# Tuning a minibinder against a Microcystis DUF4760 protein

The target, a DUF4760 domain-containing protein from Microcystis: MKKAIREALRANIRTELTQIEGEVRRVVEDSILREMNTVIPAKTQIRFDLRIICNFWEKIYILLDNNLADKSILSEAFRDLYQQKYYQVCTKFLVYLSSREGEPNTAMSTHLNNLRNNETWQ

The starting minibinder, 66 residues long: GWRERLREIVEEYEDSPNGEEVRGMAAVIDRFIEENPDLSEEDVSDFLQFLVAYARFLNFPSEQRQ

Backbone model:
């Protein structure tokens, strides 16, 4: 059961590329809640950690955009991690949050999109 | 201080399947904070909180170890 839920979660990430965002989100959340009700605290912890992760990347953008830290070190350490993995993680999470809370976080979404640009890291 | 906190986080995940990835990220964060002494206390805290969230994210779901 729990293995099937994890595999459904991976398949759901791929399904979001079909742009049926609201329906896909409901299916993933419902499946997890129905199949793994003992993991509700773990699901809450993942949501909390994803907020911290998104806030962190917004902090990176602010440091870069305002020249408040060494760009070469930030680029060496974090650019590929963001471009290859966390851009997708954060944007999917922000879509999920906007559906759940009823309002998009436009400022964070803009900052995270700008962080994709190679010029931001230079 | 913050360096001791980084060590504590690494030790918490030392035996996890993703312990080496946590140690590697901690080393990156350590170098960054050391080389950017003008970072505010809030900035340093955000990097530490990120390491904790990063470590938890790597271990959930656990299949990412493979």
């Amino acid at each position: 059961m729990k293995k099937a839920i994890r595999e459904a979660l991976r398949a759901n990430i791929r399904t979001e590329l079909t742009q049926i965002e609201g329906e896909v989100r409901r299916v993933v959340e419902d499946s997890i809640l129905r199949e793994m009700n003992t993991v509700i605290p773990a699901k809450t912890q993942i949501r909390f950690d994803l907020r911290i992760i998104c806030n962190f990347w917004e902090k990176i953008y602010i440091l870069l955009d305002n020249n408040l830290a060494d760009k070469s070190i930030l680029s060496e350490a974090f650019r590929d991690l963001y471009q290859q993995k966390y851009y997708q993680v954060c944007t999917k999470f922000l879509v999920y949050l906007s559906s759940r809370e009823g309002e998009p976080n436009t400022a964070m979404s803009t900052h995270l999109n700008n962080l994709r640009n190679n010029e931001t890291w230079q | 201080g913050w360096r001791e906190r980084l060590r504590e986080i690494v030790e918490e995940y030392e035996d996890s399947p993703n312990g080496e990835e946590v140690r590697g990220m901690a080393a990156v964060i350590d170098r960054f904070i050391e080389e950017n002494p003008d970072l505010s206390e809030e900035d340093v805290s955000d990097f530490l909180q990120f390491l904790v969230a990063y470590a938890r994210f790597l271990n959930f779901p656990s299949e990412q170890r493979q």

The site is mostly helical. Binder helix 2 lies against target I73, L74, A77 and F78, while helix 3 covers target I46, I52, I53 and F56. Target D49, K59 and E76 add charges to these hydrophobic patches. All structures and outcomes here come from computation, not laboratory measurement. Each trial modifies the current lead, the best design so far.

## Trial 1: F32L/Q49R/F50G

Problem: Binder F32 rests on target A69, I73 and L74, Q49 grazes target I52, and F50 covers target I53 and F56. What does F32L/Q49R/F50G do?

Solution: It ranks far worse, with no reliable pose. Losing the F50 ring is a plausible cause, though no mutation is isolated.

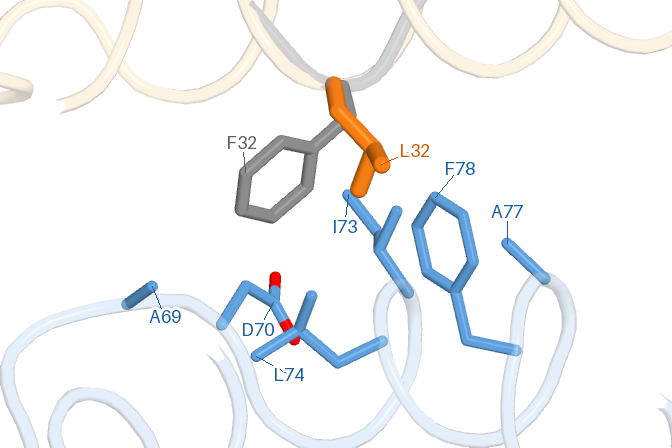
Binder F32L on the earlier pose near target A69, I73 and L74, with the old side chain gray, the new one orange and target residues blue. Only one of the repeated predictions is pictured each time, with dashes for its possible hydrogen bonds; the description keeps to bonds found in a majority of the models.

## Trial 2: A53G

Problem: Binder A53 nestles against target D49, I52 and I53. What happens when A53G removes its methyl group?

Solution: The predicted effect is strongly negative, and the binder's placement becomes uncertain. Glycine probably both leaves a gap and loosens helix 3.

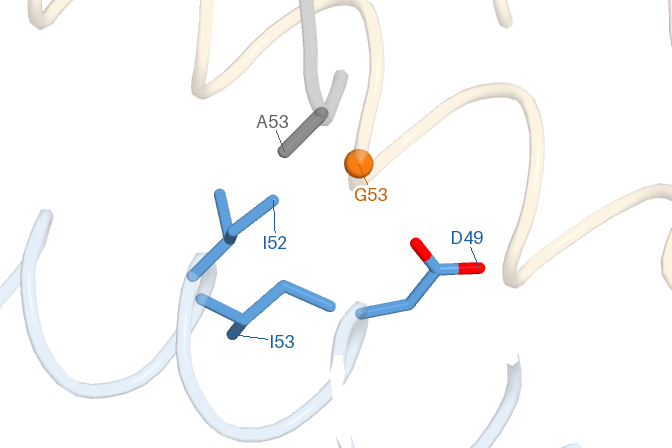
Binder A53G beside target D49, I52 and I53.

## Trial 3: F32L/F47M/Q49E

Problem: Binder F32 contacts target A69, I73 and L74, F47 meets target F56, I60, L63 and F78, and Q49 grazes target I52. How does F32L/F47M/Q49E fare?

Solution: It is predicted to be advantageous and becomes the current lead. In a shifted pose, L32 rests on target L74, M47 brushes target F56 and L63, and E49 grazes target I52. Shedding two rigid rings may let the helices settle differently, but the sparser contacts do not explain the gain.

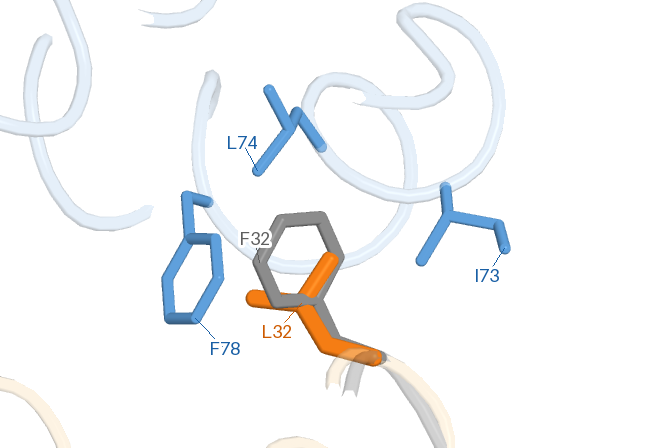
Binder F32L near target I73, L74 and F78, with the old binder laid onto the new pose.

## Trial 4: V28D

Problem: Binder V28, in helix 2, leans on target F78. What follows when V28D puts a charge there?

Solution: The mutation is predicted to strengthen binding and is carried forward. The pose moves again, placing D28 against target A77. No salt bridge to D28 appears, so the benefit may come from the repositioning.

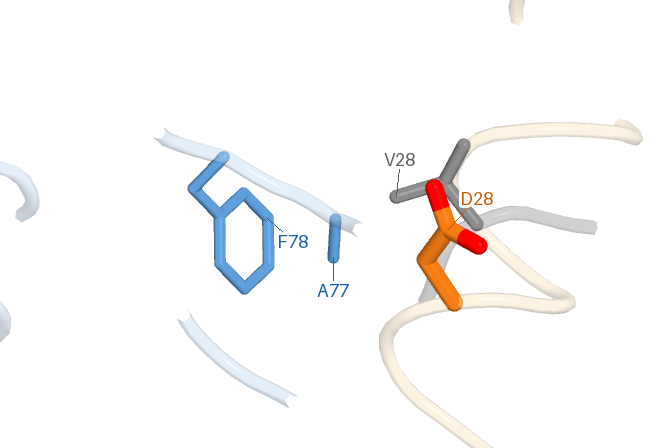
Binder V28D beside target A77 and F78.

## Trial 5: D46V/R56F/F57H/E63M

Problem: Binder D46 and R56 form salt bridges with target K59 and D49, respectively. F57 sits among target L50, I53, Y86 and V89, while binder E63 has no steady partner. What comes of D46V/R56F/F57H/E63M?

Solution: The set is predicted to be highly damaging, and no dependable pose emerges. Removing two charge pairs and placing polar histidine in a hydrophobic patch could both contribute.

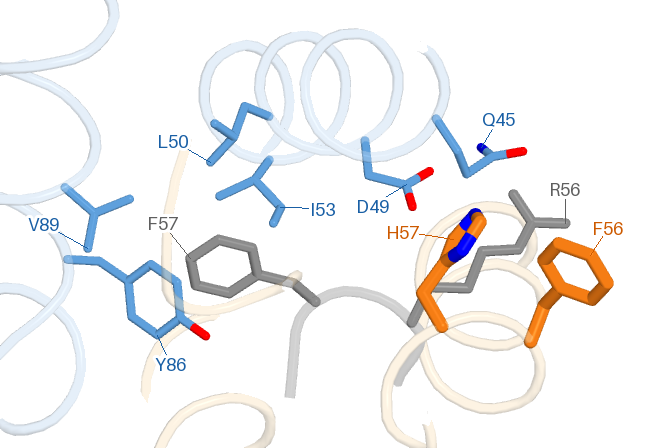
Binder R56F/F57H on the earlier pose, near target D49, L50 and Y86.

## Trial 6: R31S/E35V/N36D/D46I

Problem: Binder R31 and E35 touch target I73, and loop residue N36 hydrogen-bonds to the target D70 backbone. R31 and D46 pair with target E76 and K59. Where does R31S/E35V/N36D/D46I rank?

Solution: It ranks far worse. D36 keeps the hydrogen bond, and V35 and I46 still contact the target, but both salt bridges vanish. As the pose shifts, binder E49 and R56 also lose packing, suggesting that those bridges help align the helices.

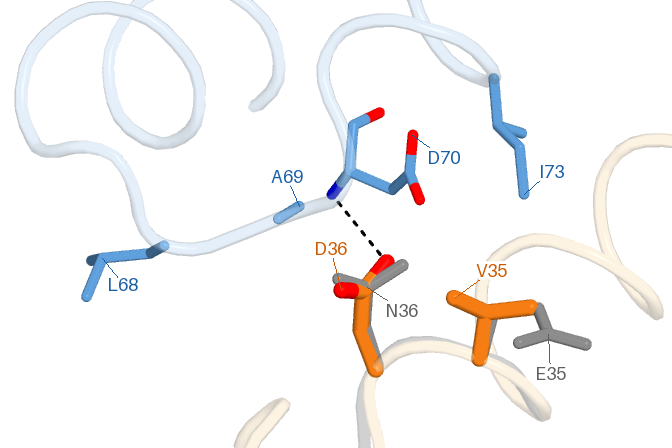
Binder N36D/E35V near target A69, D70 and I73, with the old binder laid onto the new pose.

## Trial 7: R31L/F50M/A53K/P61Q

Problem: Binder R31 pairs with target E76, F50 covers target I53 and F56, and A53 meets target D49 and I52. Binder P61 has no steady contact. What does R31L/F50M/A53K/P61Q do?

Solution: It is predicted to weaken binding sharply, leaving no trustworthy pose. Lysine may crowd alanine's space, compounding the loss of a ring and a salt bridge.

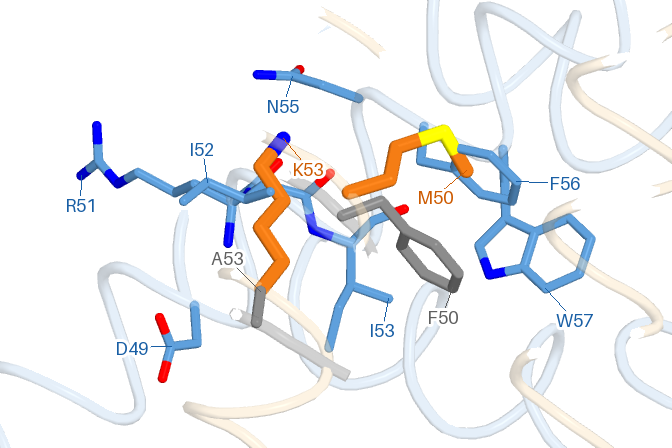
Binder A53K/F50M on the earlier pose, near target D49, I52, I53 and F56.

## Trial 8: D28E/F50L/Y54M/Q64I

Problem: Binder D28 touches target A77, F50 covers target I53 and F56, and Y54 meets target Y86. Binder Q64 lacks a steady partner. How does D28E/F50L/Y54M/Q64I compare?

Solution: The predicted effect is strongly negative, with the pose unresolved. Leucine and methionine may be poor substitutes for two broad aromatic faces on helix 3.

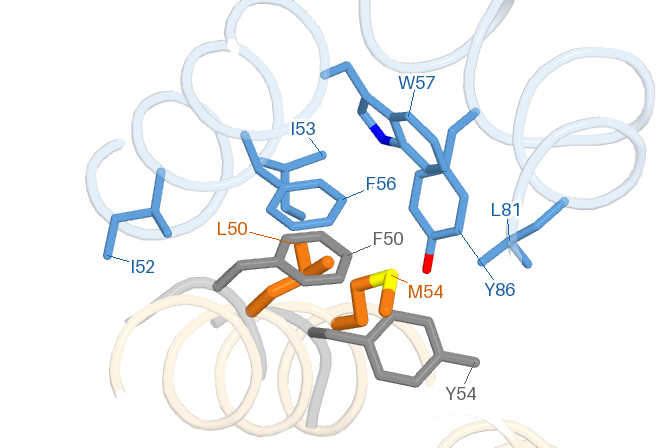
Binder F50L/Y54M near target I53, F56 and Y86.

## Trial 9: M47L

Problem: Binder M47, in helix 3, lightly touches target F56 and L63. What does the similarly sized swap M47L change?

Solution: The design ranks far worse, even though L47 packs against target F56. The contacts do not explain this; perhaps unbranched methionine adapts to the space more easily.

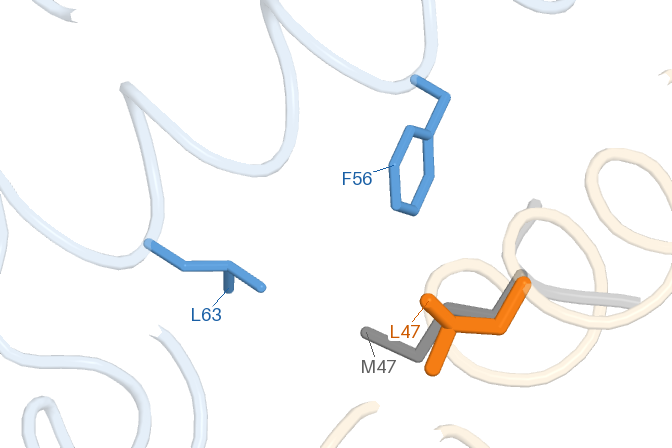
Binder M47L beside target F56 and L63.

## Trial 10: D46E/F50Y/Y54W

Problem: Binder D46 pairs with target K59, F50 covers target I53 and F56, and Y54 meets target Y86. What if D46E/F50Y/Y54W enlarges all three?

Solution: This is predicted to diminish binding greatly, and no convincing pose is found. Charge and aromatic character are preserved, so the extra bulk or the Y50 hydroxyl may be responsible.

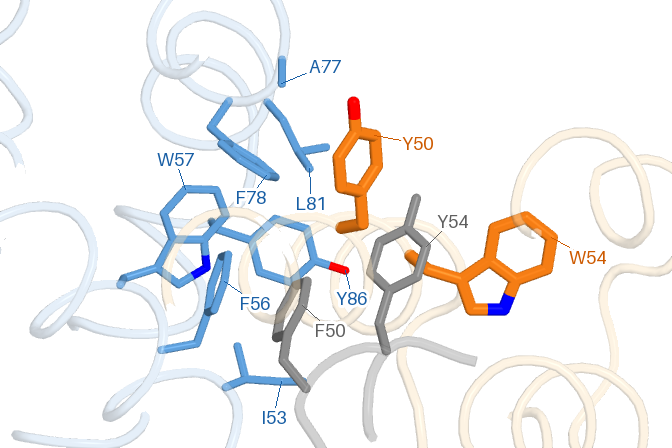
Binder F50Y/Y54W on the earlier pose, near target I53, F56 and Y86.

## Trial 11: D46H/F57M/L58A/E63R

Problem: Binder D46 pairs with target K59, F57 contacts target L50, I53, Y86 and V89, and L58 skims target K85 and Y86. Binder E63 has no steady contact. What follows from D46H/F57M/L58A/E63R?

Solution: The combination is predicted to be very damaging. H46 lacks the salt bridge, and M57 misses target Y86 and V89. The pose shifts, and although binder A53 gains packing, binder E49, R56 and F60 lose some. Helix 3 may have lost two anchors.

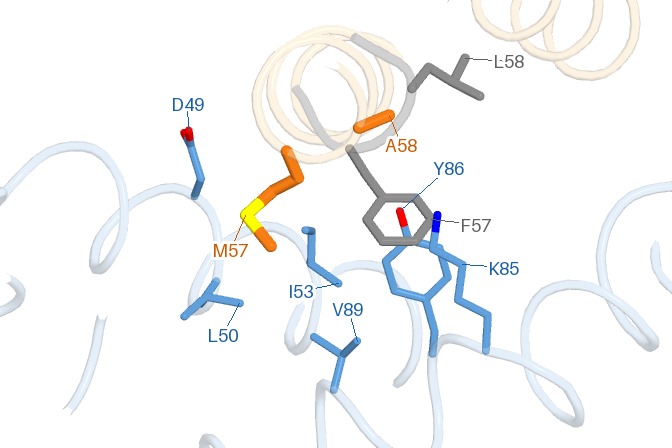
Binder F57M/L58A near target L50, I53, K85 and Y86.

## Trial 12: N36S/E49M/P61E/Q64L

Problem: Binder N36 touches target A69 and hydrogen-bonds to the target D70 backbone, while E49 rests on target I52. Binder P61 and Q64 have no steady partners. How does N36S/E49M/P61E/Q64L fare?

Solution: It is predicted to boost binding and becomes the current lead. S36 and M49 preserve the old contacts, E61 forms a salt bridge with target K85, L64 brushes target E35, and binder A53 regains target I53. The new charge pair, a more hydrophobic partner for I52 and the removal of a helical proline could each help.

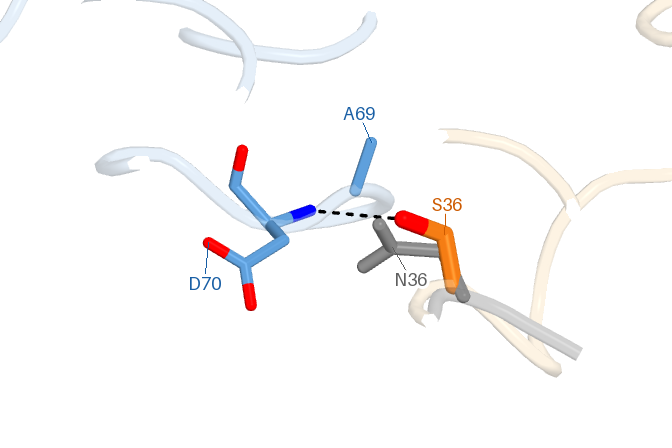
Binder N36S near target A69 and D70, with the old binder laid onto the new pose.

## Trial 13: R31W/S36A/D38I/F50R

Problem: Binder R31 pairs with target E76, S36 bonds to the target D70 backbone, D38 skims target L68, and F50 covers target I53 and F56. What does R31W/S36A/D38I/F50R do?

Solution: It ranks far worse and cannot be placed reliably. Arginine at position 50 would probably put a charge against hydrophobic surface, while tryptophan cannot replace the R31 salt bridge.

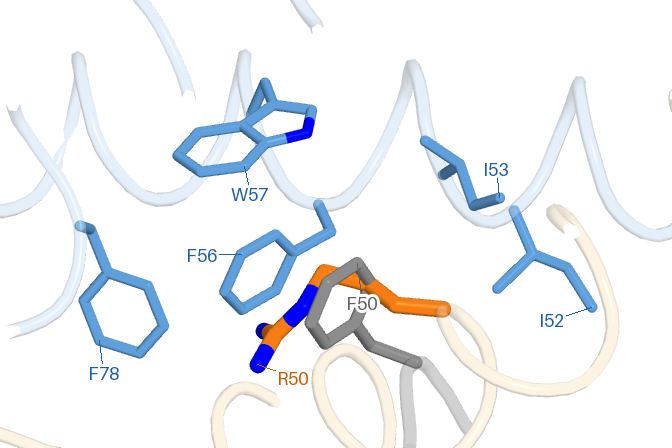
Binder F50R on the earlier pose, near target I53 and F56.

## Trial 14: R31A/L39D/F50L

Problem: Binder loop residue L39 leans on target L63, R31 pairs with target E76, and F50 covers target I53 and F56. What is the effect of R31A/L39D/F50L?

Solution: Binding is predicted to weaken greatly, with no settled pose. The missing salt bridge, a charge beside target L63 and the lost ring are all plausible causes.

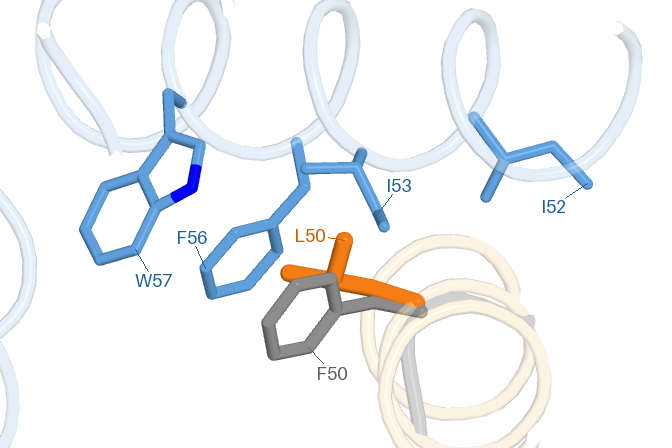
Binder F50L on the earlier pose, near target I53 and F56.

## Trial 15: A53R/Y54F/F60L/L64I

Problem: Binder A53 meets target D49, I52 and I53, Y54 touches target Y86, F60 rests on target I46, and L64 brushes target E35. Where does A53R/Y54F/F60L/L64I rank?

Solution: It ranks far worse. R53 adds a salt bridge with target D49 and F54 reaches target L81, but the pose shifts and L60 loses steady contact. Accommodating arginine may displace helix 3, or leucine may be too short to reach target I46.

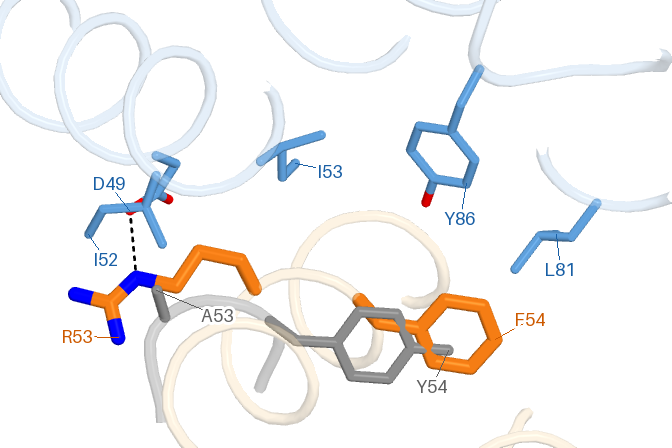
Binder A53R/Y54F near target D49, L81 and Y86.

## Trial 16: R65K

Problem: Binder R65, near the end of helix 3, makes no steady contact. What does R65K change?

Solution: The mutation is predicted to be tolerated, ranking about level, and the current lead stays. K65 only grazes target I32, consistent with a peripheral position where either positive residue serves.

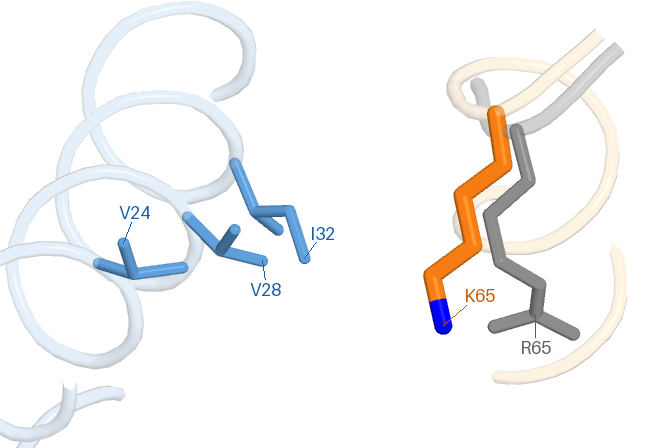
Binder R65K near target V24, V28 and I32.

## Trial 17: M47R/M49F/R56K/E63D

Problem: Binder M47 brushes target F56 and L63, and M49 rests on target I52. R56 pairs with target D49, and in the current lead E63 pairs with target K43. How does M47R/M49F/R56K/E63D compare?

Solution: The predicted effect is strongly negative, without a credible pose. R47 may suit its hydrophobic neighbours poorly, and the shorter K56 and D63 may miss their partners.

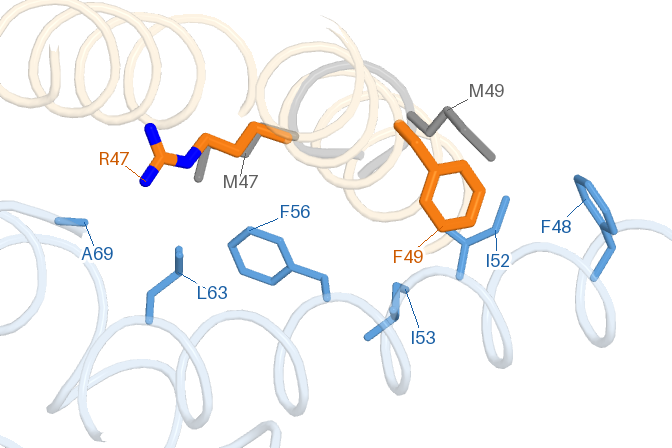
Binder M47R/M49F on the earlier pose, near target I52, F56 and L63.

## Trial 18: D43E/Y54F/E61L/L64E

Problem: Binder D43 and E61 pair with target K59 and K85, Y54 touches target Y86, and L64 skims target E35. What comes of D43E/Y54F/E61L/L64E?

Solution: The set is predicted to be highly damaging. F54 still meets target Y86, but E43 only grazes target L63, and binder L61 and E64 lack steady partners. Losing both salt bridges is a likely reason.

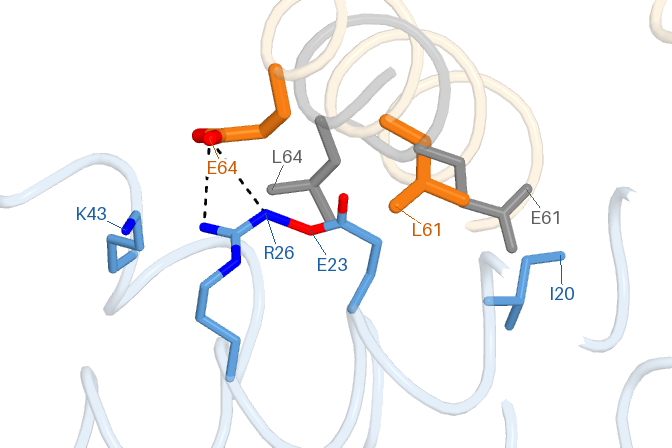
Binder L64E/E61L with target E23, R26 and K43, the old binder laid onto the new pose.

## What this target wants

The best design comes from trial 12. It carries V28D/F32L/N36S/F47M/Q49M/P61E/Q64L and ranks far better than the start, with a confidently predicted interface.

Its sequence: GWRERLREIVEEYEDSPNGEEVRGMAADIDRLIEESPDLSEEDVSDMLMFLVAYARFLNFESELRQ

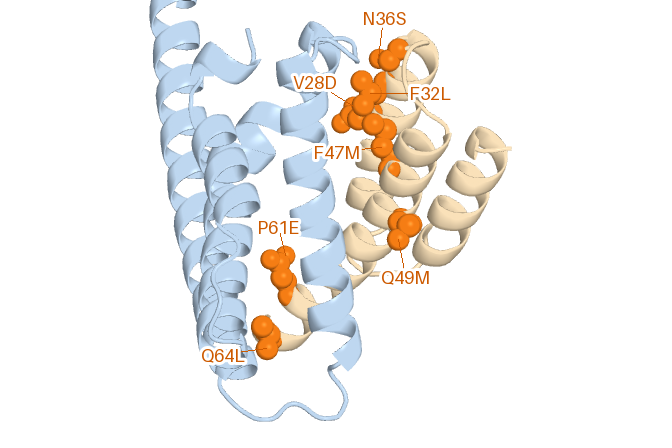
The final complex, with the target pale blue, the binder pale orange and side chains that differ from the start as orange spheres.

The predictions favor a closely fitted hydrophobic face on binder helix 3: phenylalanine at 50 against target I53 and F56, at 57 among target L50, Y86 and V89, and at 60 against target I46. Every F50 replacement loses a reliable pose, although each comes with other mutations. Single mutations give firmer evidence, favoring alanine over glycine at binder position 53, methionine over leucine at 47, and aspartate over valine at 28.

Around that face, the predictions favor complementary charges: binder R31 with target E76, D43 and D46 with target K59, R56 with target D49, E61 with target K85, and E63 with target K43. Binder L32 and M49 supply further hydrophobic packing and S36 a hydrogen bond to the target backbone, though none is tested alone.

The modelled results argue against glycine or long positive side chains at binder position 53, replacing the helix 3 aromatics, and trading salt bridges for hydrophobic bulk. Even conservative swaps deserve caution within this interface, where an added contact does not always bring a better ranking.